Engineer: The target is a DUF6455 domain-containing protein from Paracoccaceae.

Target sequence: MYGRKTLNRHAALMNRMAQVLGINLTERMIRGKISGEEWREAVVRCTNCSDPGECMHWLAEHAEAGTDPNARPVAEAPSYCTNKMMMARLRRQITEEELTEDLMPENVAEGEGDGYPGKC

Starting nanobody, numbered sequentially like the target: QVQLVQSGGGLVQAGGSLRLSCAASVRISSIDTMGWYRQAPGKQRELVADITSDGSTNYADSGKGRFTISRDNAKNTVYLQMNRLKPEDTAVYYCHALTLGYDPDLAWGQGTQVTVSS

Predicted starting complex, target first:
């Protein structure tokens, strides 16, 4: 088990990966789309990656996607990323929310009868 | 635990400007993301703008082109410059700070009222 320094370094790598993929992790956490427990589990998975050097090289190659607001985000995490499925889920949720915002007229806000907020 | 102290709100006429400030109890170079959310009466809290430690900014459409977020590491403070204010900008503005270590730390400021009169 790696110590706190190693865990924090991998948390930083995951944040850089999310930025490259167009995921605002702060916003995801504020909206409750990733819990603190789920985040900690993901960091531990990242420490189990067999090639963090390859990950850092990949992030450097795609750094513009993470720092240039005009660049398109990268579509997927590298195949070796132990958190590829979590990142894909978060990206899919964001895409679905953007489509819902465009298609969500005020009439959905009256979702009476069921007590549900309507959709996702 | 990071503490955030806000200042700079108030009452302003439409078309006017305000600058909001958010001072942190720790060096902001060690905070991964700082920014602002707002909440108007009867509405959901919404993102206004945020800025990462590397300087990347993100703006909601509602304020894009009118609002500018910036940071001053020497003063441990993030600023939101709001220009050409409209009555629909009336809300309580909350700054936030997130540190994404293994143990995430999310902090909120106390909130400041911004009221834009026509």
């Amino acid at each position: 088990m790696y110590g706190r320094k190693t865990l924090n370094r991998h948390a930083a790598l995951m944040n850089r990966m999310a930025q490259v993929l167009g995921i605002n992790l702060t916003e995801r956490m504020i909206r409750g789309k990733i819990s603190g427990e789920e985040w900690r589990e993901a960091v531990v998975r990242c420490t189990n990656c067999s090639d963090p050097g390859e990950c850092m090289h990949w992030l450097a190659e795609h750094a513009e996607a993470g720092t240039d607001p005009n660049a398109r985000p990268v579509a997927e995490a590298p195949s070796y990323c132990t958190n590829k499925m979590m990142m894909a889920r978060l990206r899919r949720q964001i895409t679905e929310e953007e489509l819902t915002e465009d298609l969500m007229p005020e009439n959905v806000a009256e979702g009476e009868g069921d007590g549900y907020p309507g959709k996702c | 635990q990071v503490q955030l102290v806000q200042s700079g709100g108030g009452l302003v006429q439409a078309g006017g400007s305000l600058r909001l400030s958010c001072a942190a109890s720790v060096r902001i170079s060690s905070i991964d993301t700082m920014g602002w959310y707002r909440q108007a009466p009867g509405k959901q809290r919404e993102l206004v703008a945020d800025i990462t430690s590397d300087g990347s900014t993100n703006y909601a459409d509602s304020g894009k082109g009118r609002f500018t977020i910036s940071r001053d590491n020497a003063k441990n403070t993030v600023y939101l410059q709001m220009n050409r204010l409209k009555p629909e900008d009336t809300a309580v503005y909350y700054c936030h700070a997130l540190t994404l270590g293994y143990d995430p730390d999310l902090a909120w400021g106390q909130g400041t009222q911004v009221t834009v009169s026509s």

All structures and binding outcomes here are predicted, not measured.

The first trial is Y102→R in the binder's CDR3. The tyrosine packs against target L7, R40 and V43, and its backbone hydrogen-bonds to N8. What is the impact?

Analyst: Predicted binding strength decreases. Arginine keeps only the L7 and N8 contacts, and the pose shifts. Its charge lies near target R4, so repulsion probably compounds the lost packing.

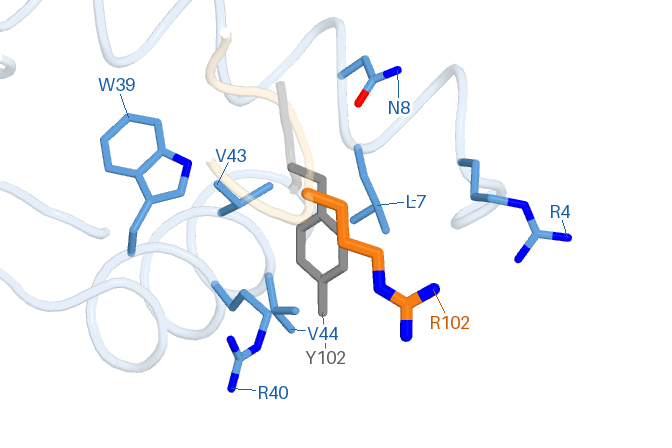
Y102→R near target R4, L7, R40 and V43, with the old side chain gray, the new orange and target residues blue. Each close-up shows one of several predicted models, with close polar atoms joined by dashes; the text follows the consensus of the predictions, so the two can differ.

Engineer: Next come T33→N in CDR1, T52→Y in CDR2 and L100→F in CDR3. T33 hydrogen-bonds to target T26, T52 has no steady contact, and L100 touches target N15, L25, M29 and W39. True or false: this variant binds less tightly.

Analyst: False; it is predicted to bind more tightly and becomes the incumbent. N33 rests against target T26, Y52 hydrogen-bonds to target N24 and T26, and F100 keeps leucine's partners. The rings may fill space better, but no replacement can take sole credit.

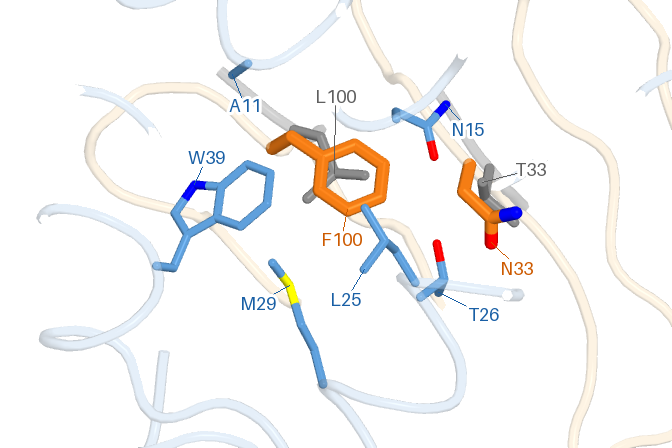
L100→F and T33→N beside target L25, T26, M29 and W39.

Engineer: Is D50→T in CDR2 bad news? The aspartate hydrogen-bonds to target N24.

Analyst: Yes, very bad news for predicted binding. Threonine keeps that bond, but binder Y52 loses its own to N24. The carboxylate may help organize this polar cluster.

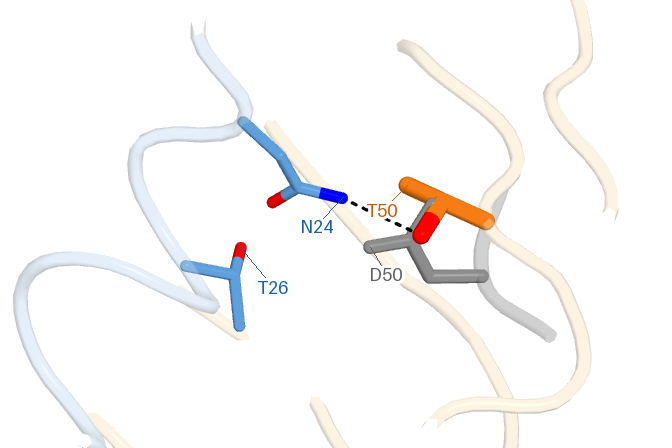
D50→T beside target N24 and T26.

Engineer: Assume Y52→W, replacing a tyrosine that touches target N15 and Q19 and hydrogen-bonds to N24 and T26. Does binding drop?

Analyst: Yes, it is predicted to drop sharply. Tryptophan retains only the N15 contact, perhaps because its larger ring fits poorly.

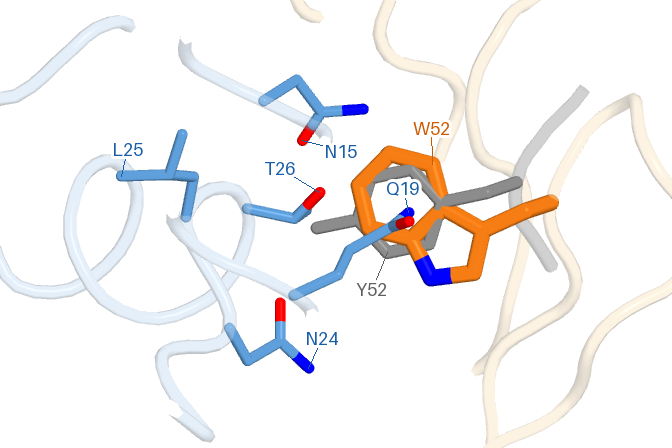
Y52→W among target N15, Q19, N24 and T26.

Engineer: L98 in CDR3 lies against target T26 and M29. What is the impact of L98→M?

Analyst: Predicted strength is essentially unaffected, so the incumbent stays. Methionine, similarly sized and nonpolar, reaches both partners.

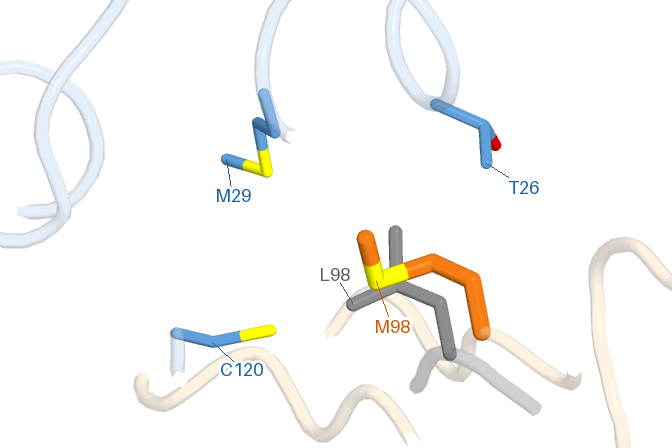
L98→M beside target T26 and M29.

Engineer: Take Y52→T, T99→S and D105→I. Y52 has its hydrogen bonds to target N24 and T26, while the two CDR3 residues lack steady contacts. True or false: binding weakens.

Analyst: True, in the prediction. None of the new residues engages the target steadily. Losing tyrosine's contacts could matter, but so could altering the CDR3 loop.

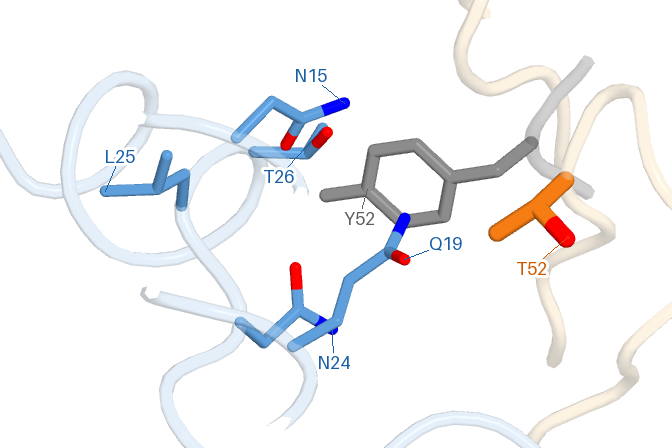
Y52→T near target Q19, N24 and T26.

Engineer: Is Y102→D bad news, given the ring's packing against target L7, R40 and V43?

Analyst: Yes, predicted binding is far weaker, and the variant cannot be placed with confidence. Both charges have fared badly here, suggesting that nonpolar packing matters more than complementing the nearby arginines.

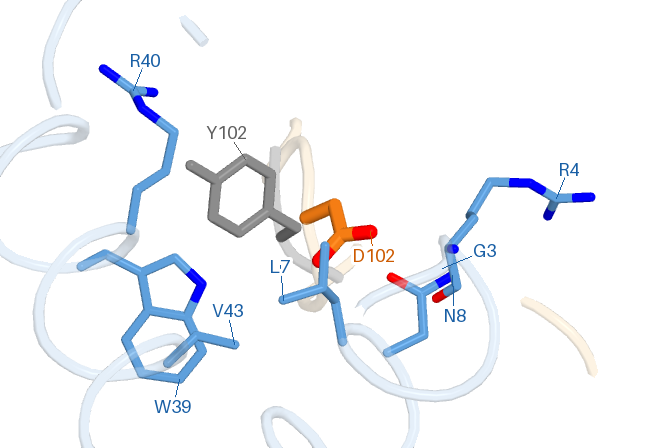
Y102→D laid onto the earlier design's pose, near target R4, L7, R40 and V43.

Engineer: Assume P104→I in CDR3, where proline sits against target M29 and W39. Is a drop expected?

Analyst: Yes, binding is predicted to fall. Isoleucine touches both, but binder Y52 loses several contacts. Proline's rigidity may help position the binder.

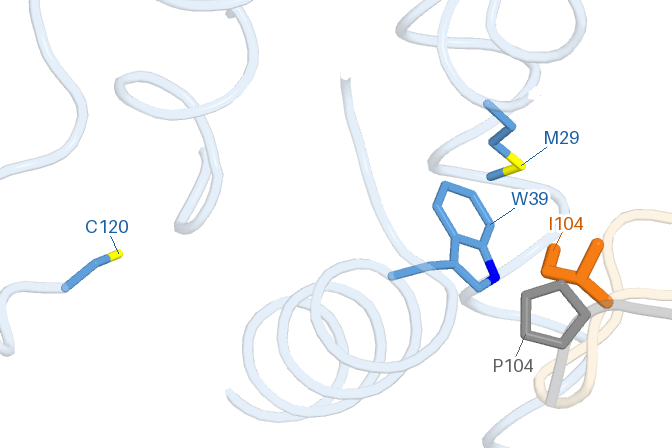
P104→I beside target M29 and W39.

Engineer: D103 in CDR3 forms a salt bridge with target R40. What does D103→E do?

Analyst: Predicted binding strength increases, making this the incumbent. Glutamate keeps the negative charge with longer reach, but only grazes target R4 and R40 here, so the contacts do not explain the gain.

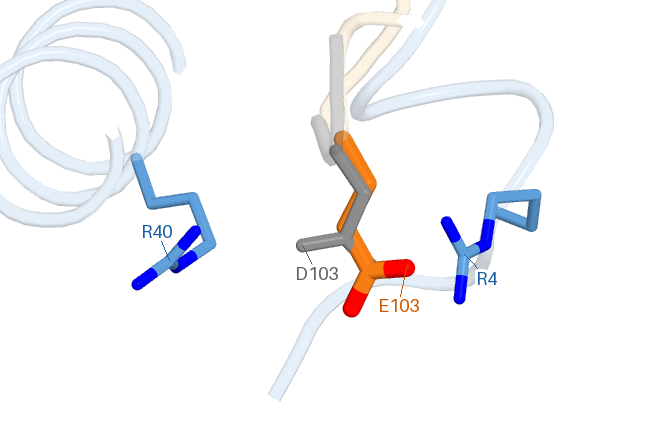
D103→E near target R4 and R40.

Engineer: True or false: P104→V, at the proline against target M29 and W39, binds less tightly than the incumbent.

Analyst: True, much less tightly in the prediction. Valine keeps both partners, yet binder Y52 loses hydrogen bonds to target L25 and T26. Again, backbone shape seems to matter.

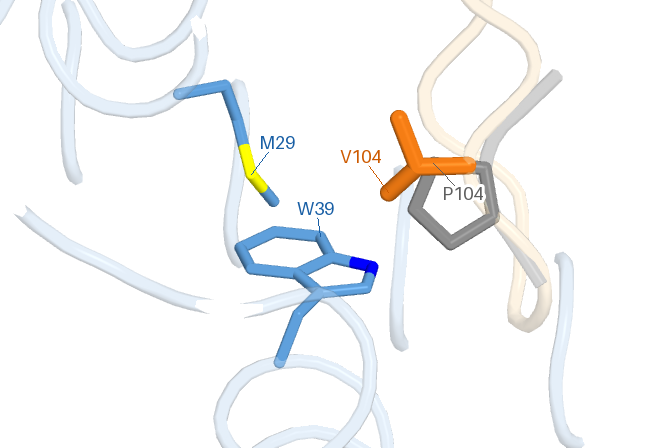
P104→V beside target M29 and W39.

Engineer: Are D54→N, F100→S and P104→Y bad news together? D54 in CDR2 touches target T67, while F100 and P104 share target M29 and W39.

Analyst: Yes, predicted binding falls steeply. N54 brushes target Q19 and T67, Y104 keeps proline's partners, and S100 has no steady contact. Stripping the nonpolar patch and losing proline are both plausible causes.

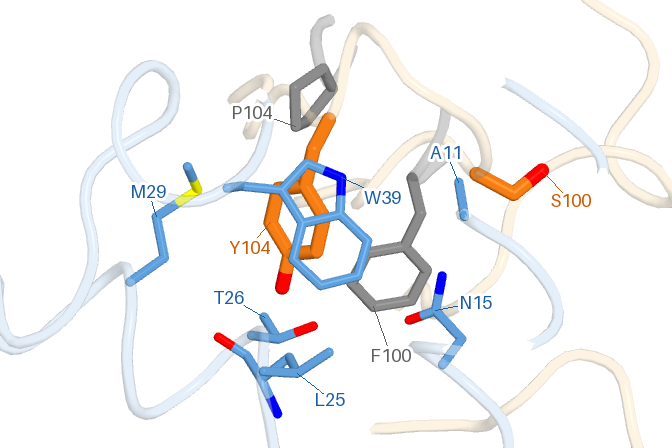
F100→S and P104→Y near target L25, M29 and W39.

Engineer: Assume N33→G, Y52→I and G101→A. N33 touches target T26, Y52 hydrogen-bonds to target N24, L25 and T26, and the backbone of G101 bonds to target W39. Does binding drop?

Analyst: Yes, a large drop is predicted. A101 keeps the backbone bond, but G33 and I52 hardly reach the target. Thinner packing around T26 may contribute, though the replacements cannot be separated.

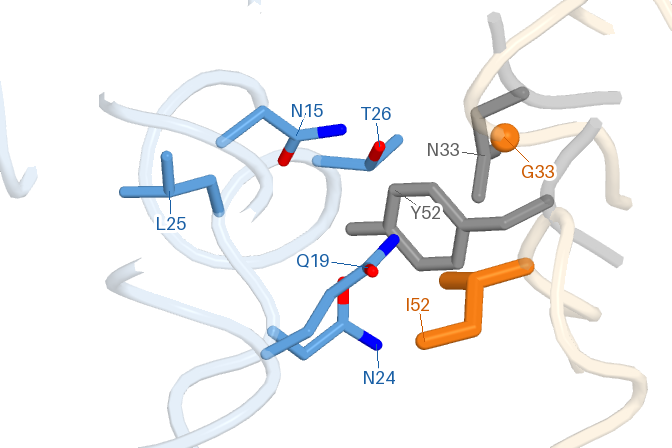
Y52→I and N33→G near target N24, L25 and T26.

Engineer: What is the impact of N33→I, Y52→P and L98→Y? All three old residues contact target T26.

Analyst: Predicted strength decreases greatly. I33 skims T26 and P52 disengages. Y98 touches target T26 and M29, while binder F100 loses M29 and W39, possibly through crowding.

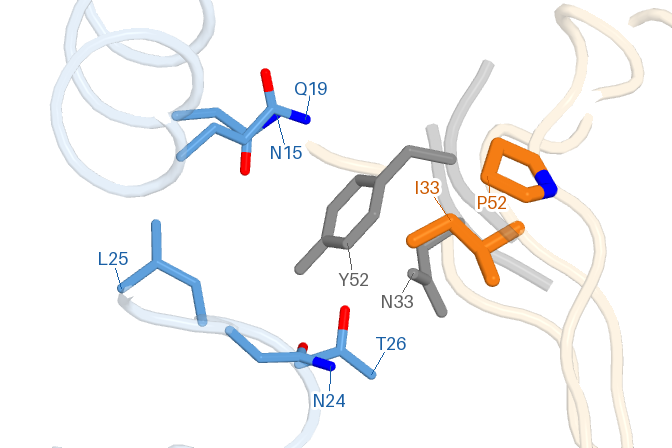
Y52→P and N33→I near target N24, L25 and T26.

Engineer: Consider D50→Y, F100→V and Y102→M. D50 bonds to target N24, F100 covers target N15, L25, M29 and W39, and Y102 covers target L7, R40 and V43. True or false: binding weakens.

Analyst: True, predicted binding is far weaker, and the pose moves. Y50 touches N24 without hydrogen-bonding, V100 loses L25 and M29, and M102 keeps the packing but loses the backbone bond to target N8. Any of these could contribute.

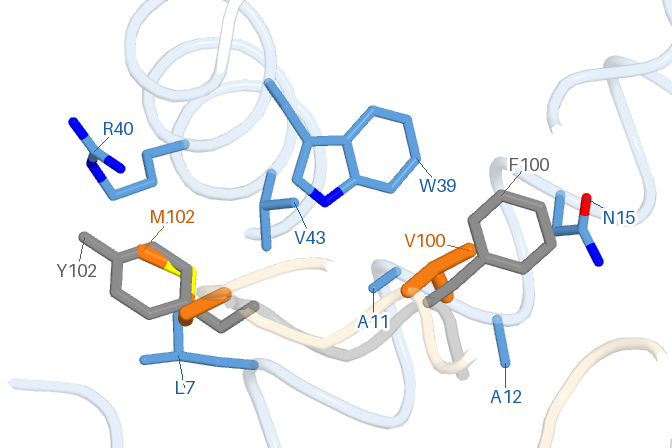
Y102→M and F100→V near target L7, N15, W39 and V43.

Engineer: Is Y52→T alone bad news, given tyrosine's hydrogen bonds to target N24, L25 and T26?

Analyst: No, it is predicted to be about neutral, and the incumbent stays. Threonine only grazes target Q19, but binder N33 gains a hydrogen bond to T26, perhaps compensating. Tyrosine's bonds appear dispensable here, so their loss may not explain the earlier drops.

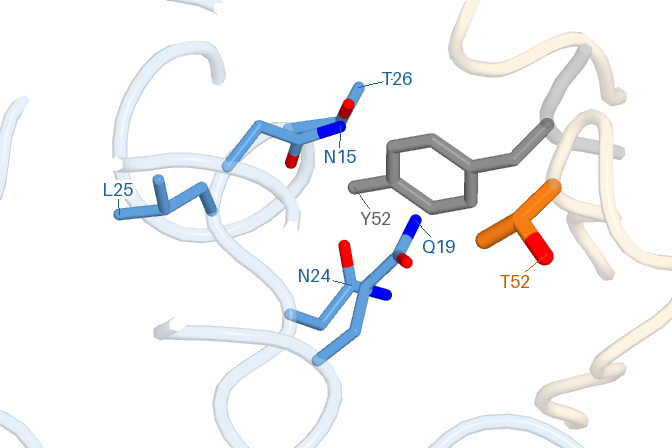
Y52→T near target Q19, N24 and T26.

Engineer: Assume D54→N alone, where aspartate rests against target T67. Is binding expected to drop?

Analyst: No, it is predicted to rise, giving a new incumbent. Asparagine keeps T67 and hydrogen-bonds to target Q19, while binder framework residue Q44 gains contact with target A109. A neutral amide, able to donate and accept hydrogen bonds, probably suits this site. Its earlier companions, F100→S and P104→Y, likely masked the benefit.

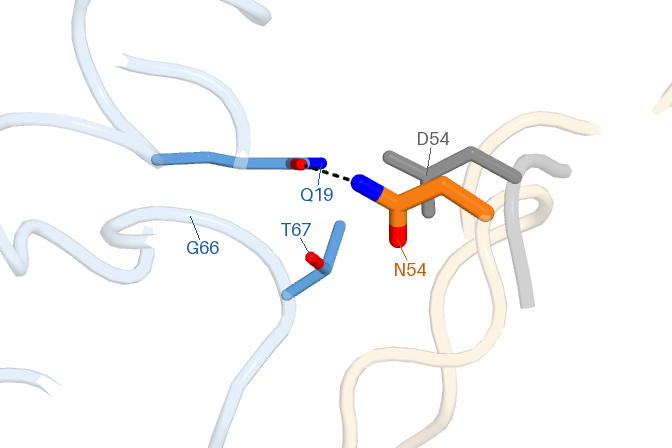
D54→N beside target Q19, G66 and T67.

Engineer: What is the impact of D50→T, G101→I and L106→Y? The old residues contact target N24, W39 and I30, respectively.

Analyst: Predicted strength decreases sharply, with a shifted pose. T50 and I101 keep their hydrogen bonds, I101 adds target N8, and Y106 trades I30 for target M29. D50→T was very costly alone and may account for much of this.

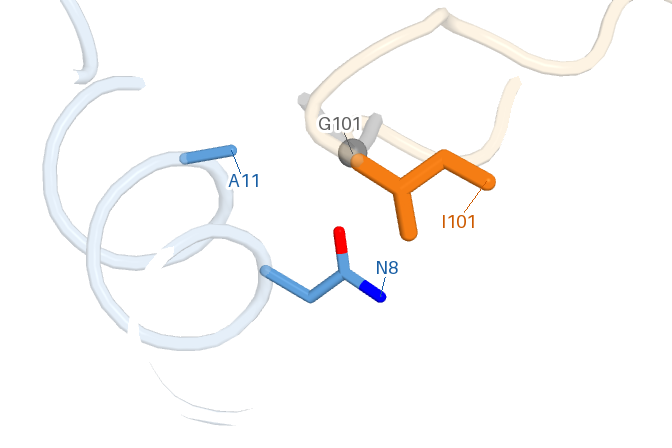
G101→I beside target N8 and A11.

Engineer: Take N33→H, Y52→W and E103→Y. N33 and Y52 contact target T26, and E103 now forms a salt bridge with target R4. True or false: this binds less tightly.

Analyst: True, according to the prediction. H33 hydrogen-bonds to T26, but W52 touches only target Q19, and Y103 lies against target R40 without a salt bridge. Poor tryptophan fit and the lost charge may both count.

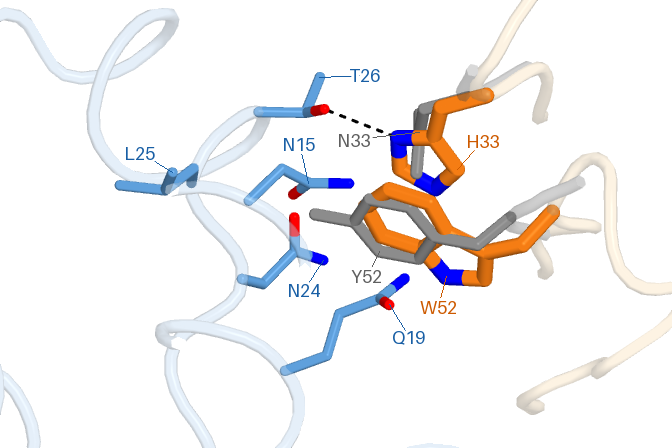
Y52→W and N33→H near target Q19, N24 and T26.

Engineer: Which design is best overall?

Analyst: The incumbent carrying T33→N, T52→Y, D54→N, L100→F and D103→E. It is predicted to bind far better than the start, with a confidently modelled interface.

Final sequence: QVQLVQSGGGLVQAGGSLRLSCAASVRISSIDNMGWYRQAPGKQRELVADIYSNGSTNYADSGKGRFTISRDNAKNTVYLQMNRLKPEDTAVYYCHALTFGYEPDLAWGQGTQVTVSS

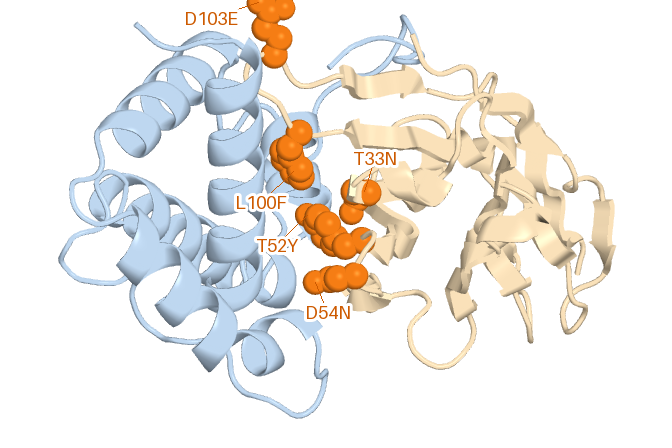
The final complex, with the target pale blue, the binder pale orange and side chains that differ from the start as orange spheres.

Engineer: What does this target want from a binder?

Analyst: The predictions favor a largely nonpolar CDR3 face: F100 against target L25, M29 and W39, Y102 against target L7, R40 and V43, and rigid P104 between them and the rest of the loop. Position 103 favors glutamate near target R4 and R40, while 98 accepts leucine or methionine. Binder Y37, H96, L106 and W108 surround target I30, though none was varied alone.

In CDR2, they favor D50 at target N24, neutral N54 at target Q19, and tyrosine at 52, where threonine can be tolerated. They disfavor charge at 102, tryptophan at 52, threonine at 50 and branched residues at 104. Shrinking F100 or enlarging G101 also looks risky, although those replacements appear only in combinations.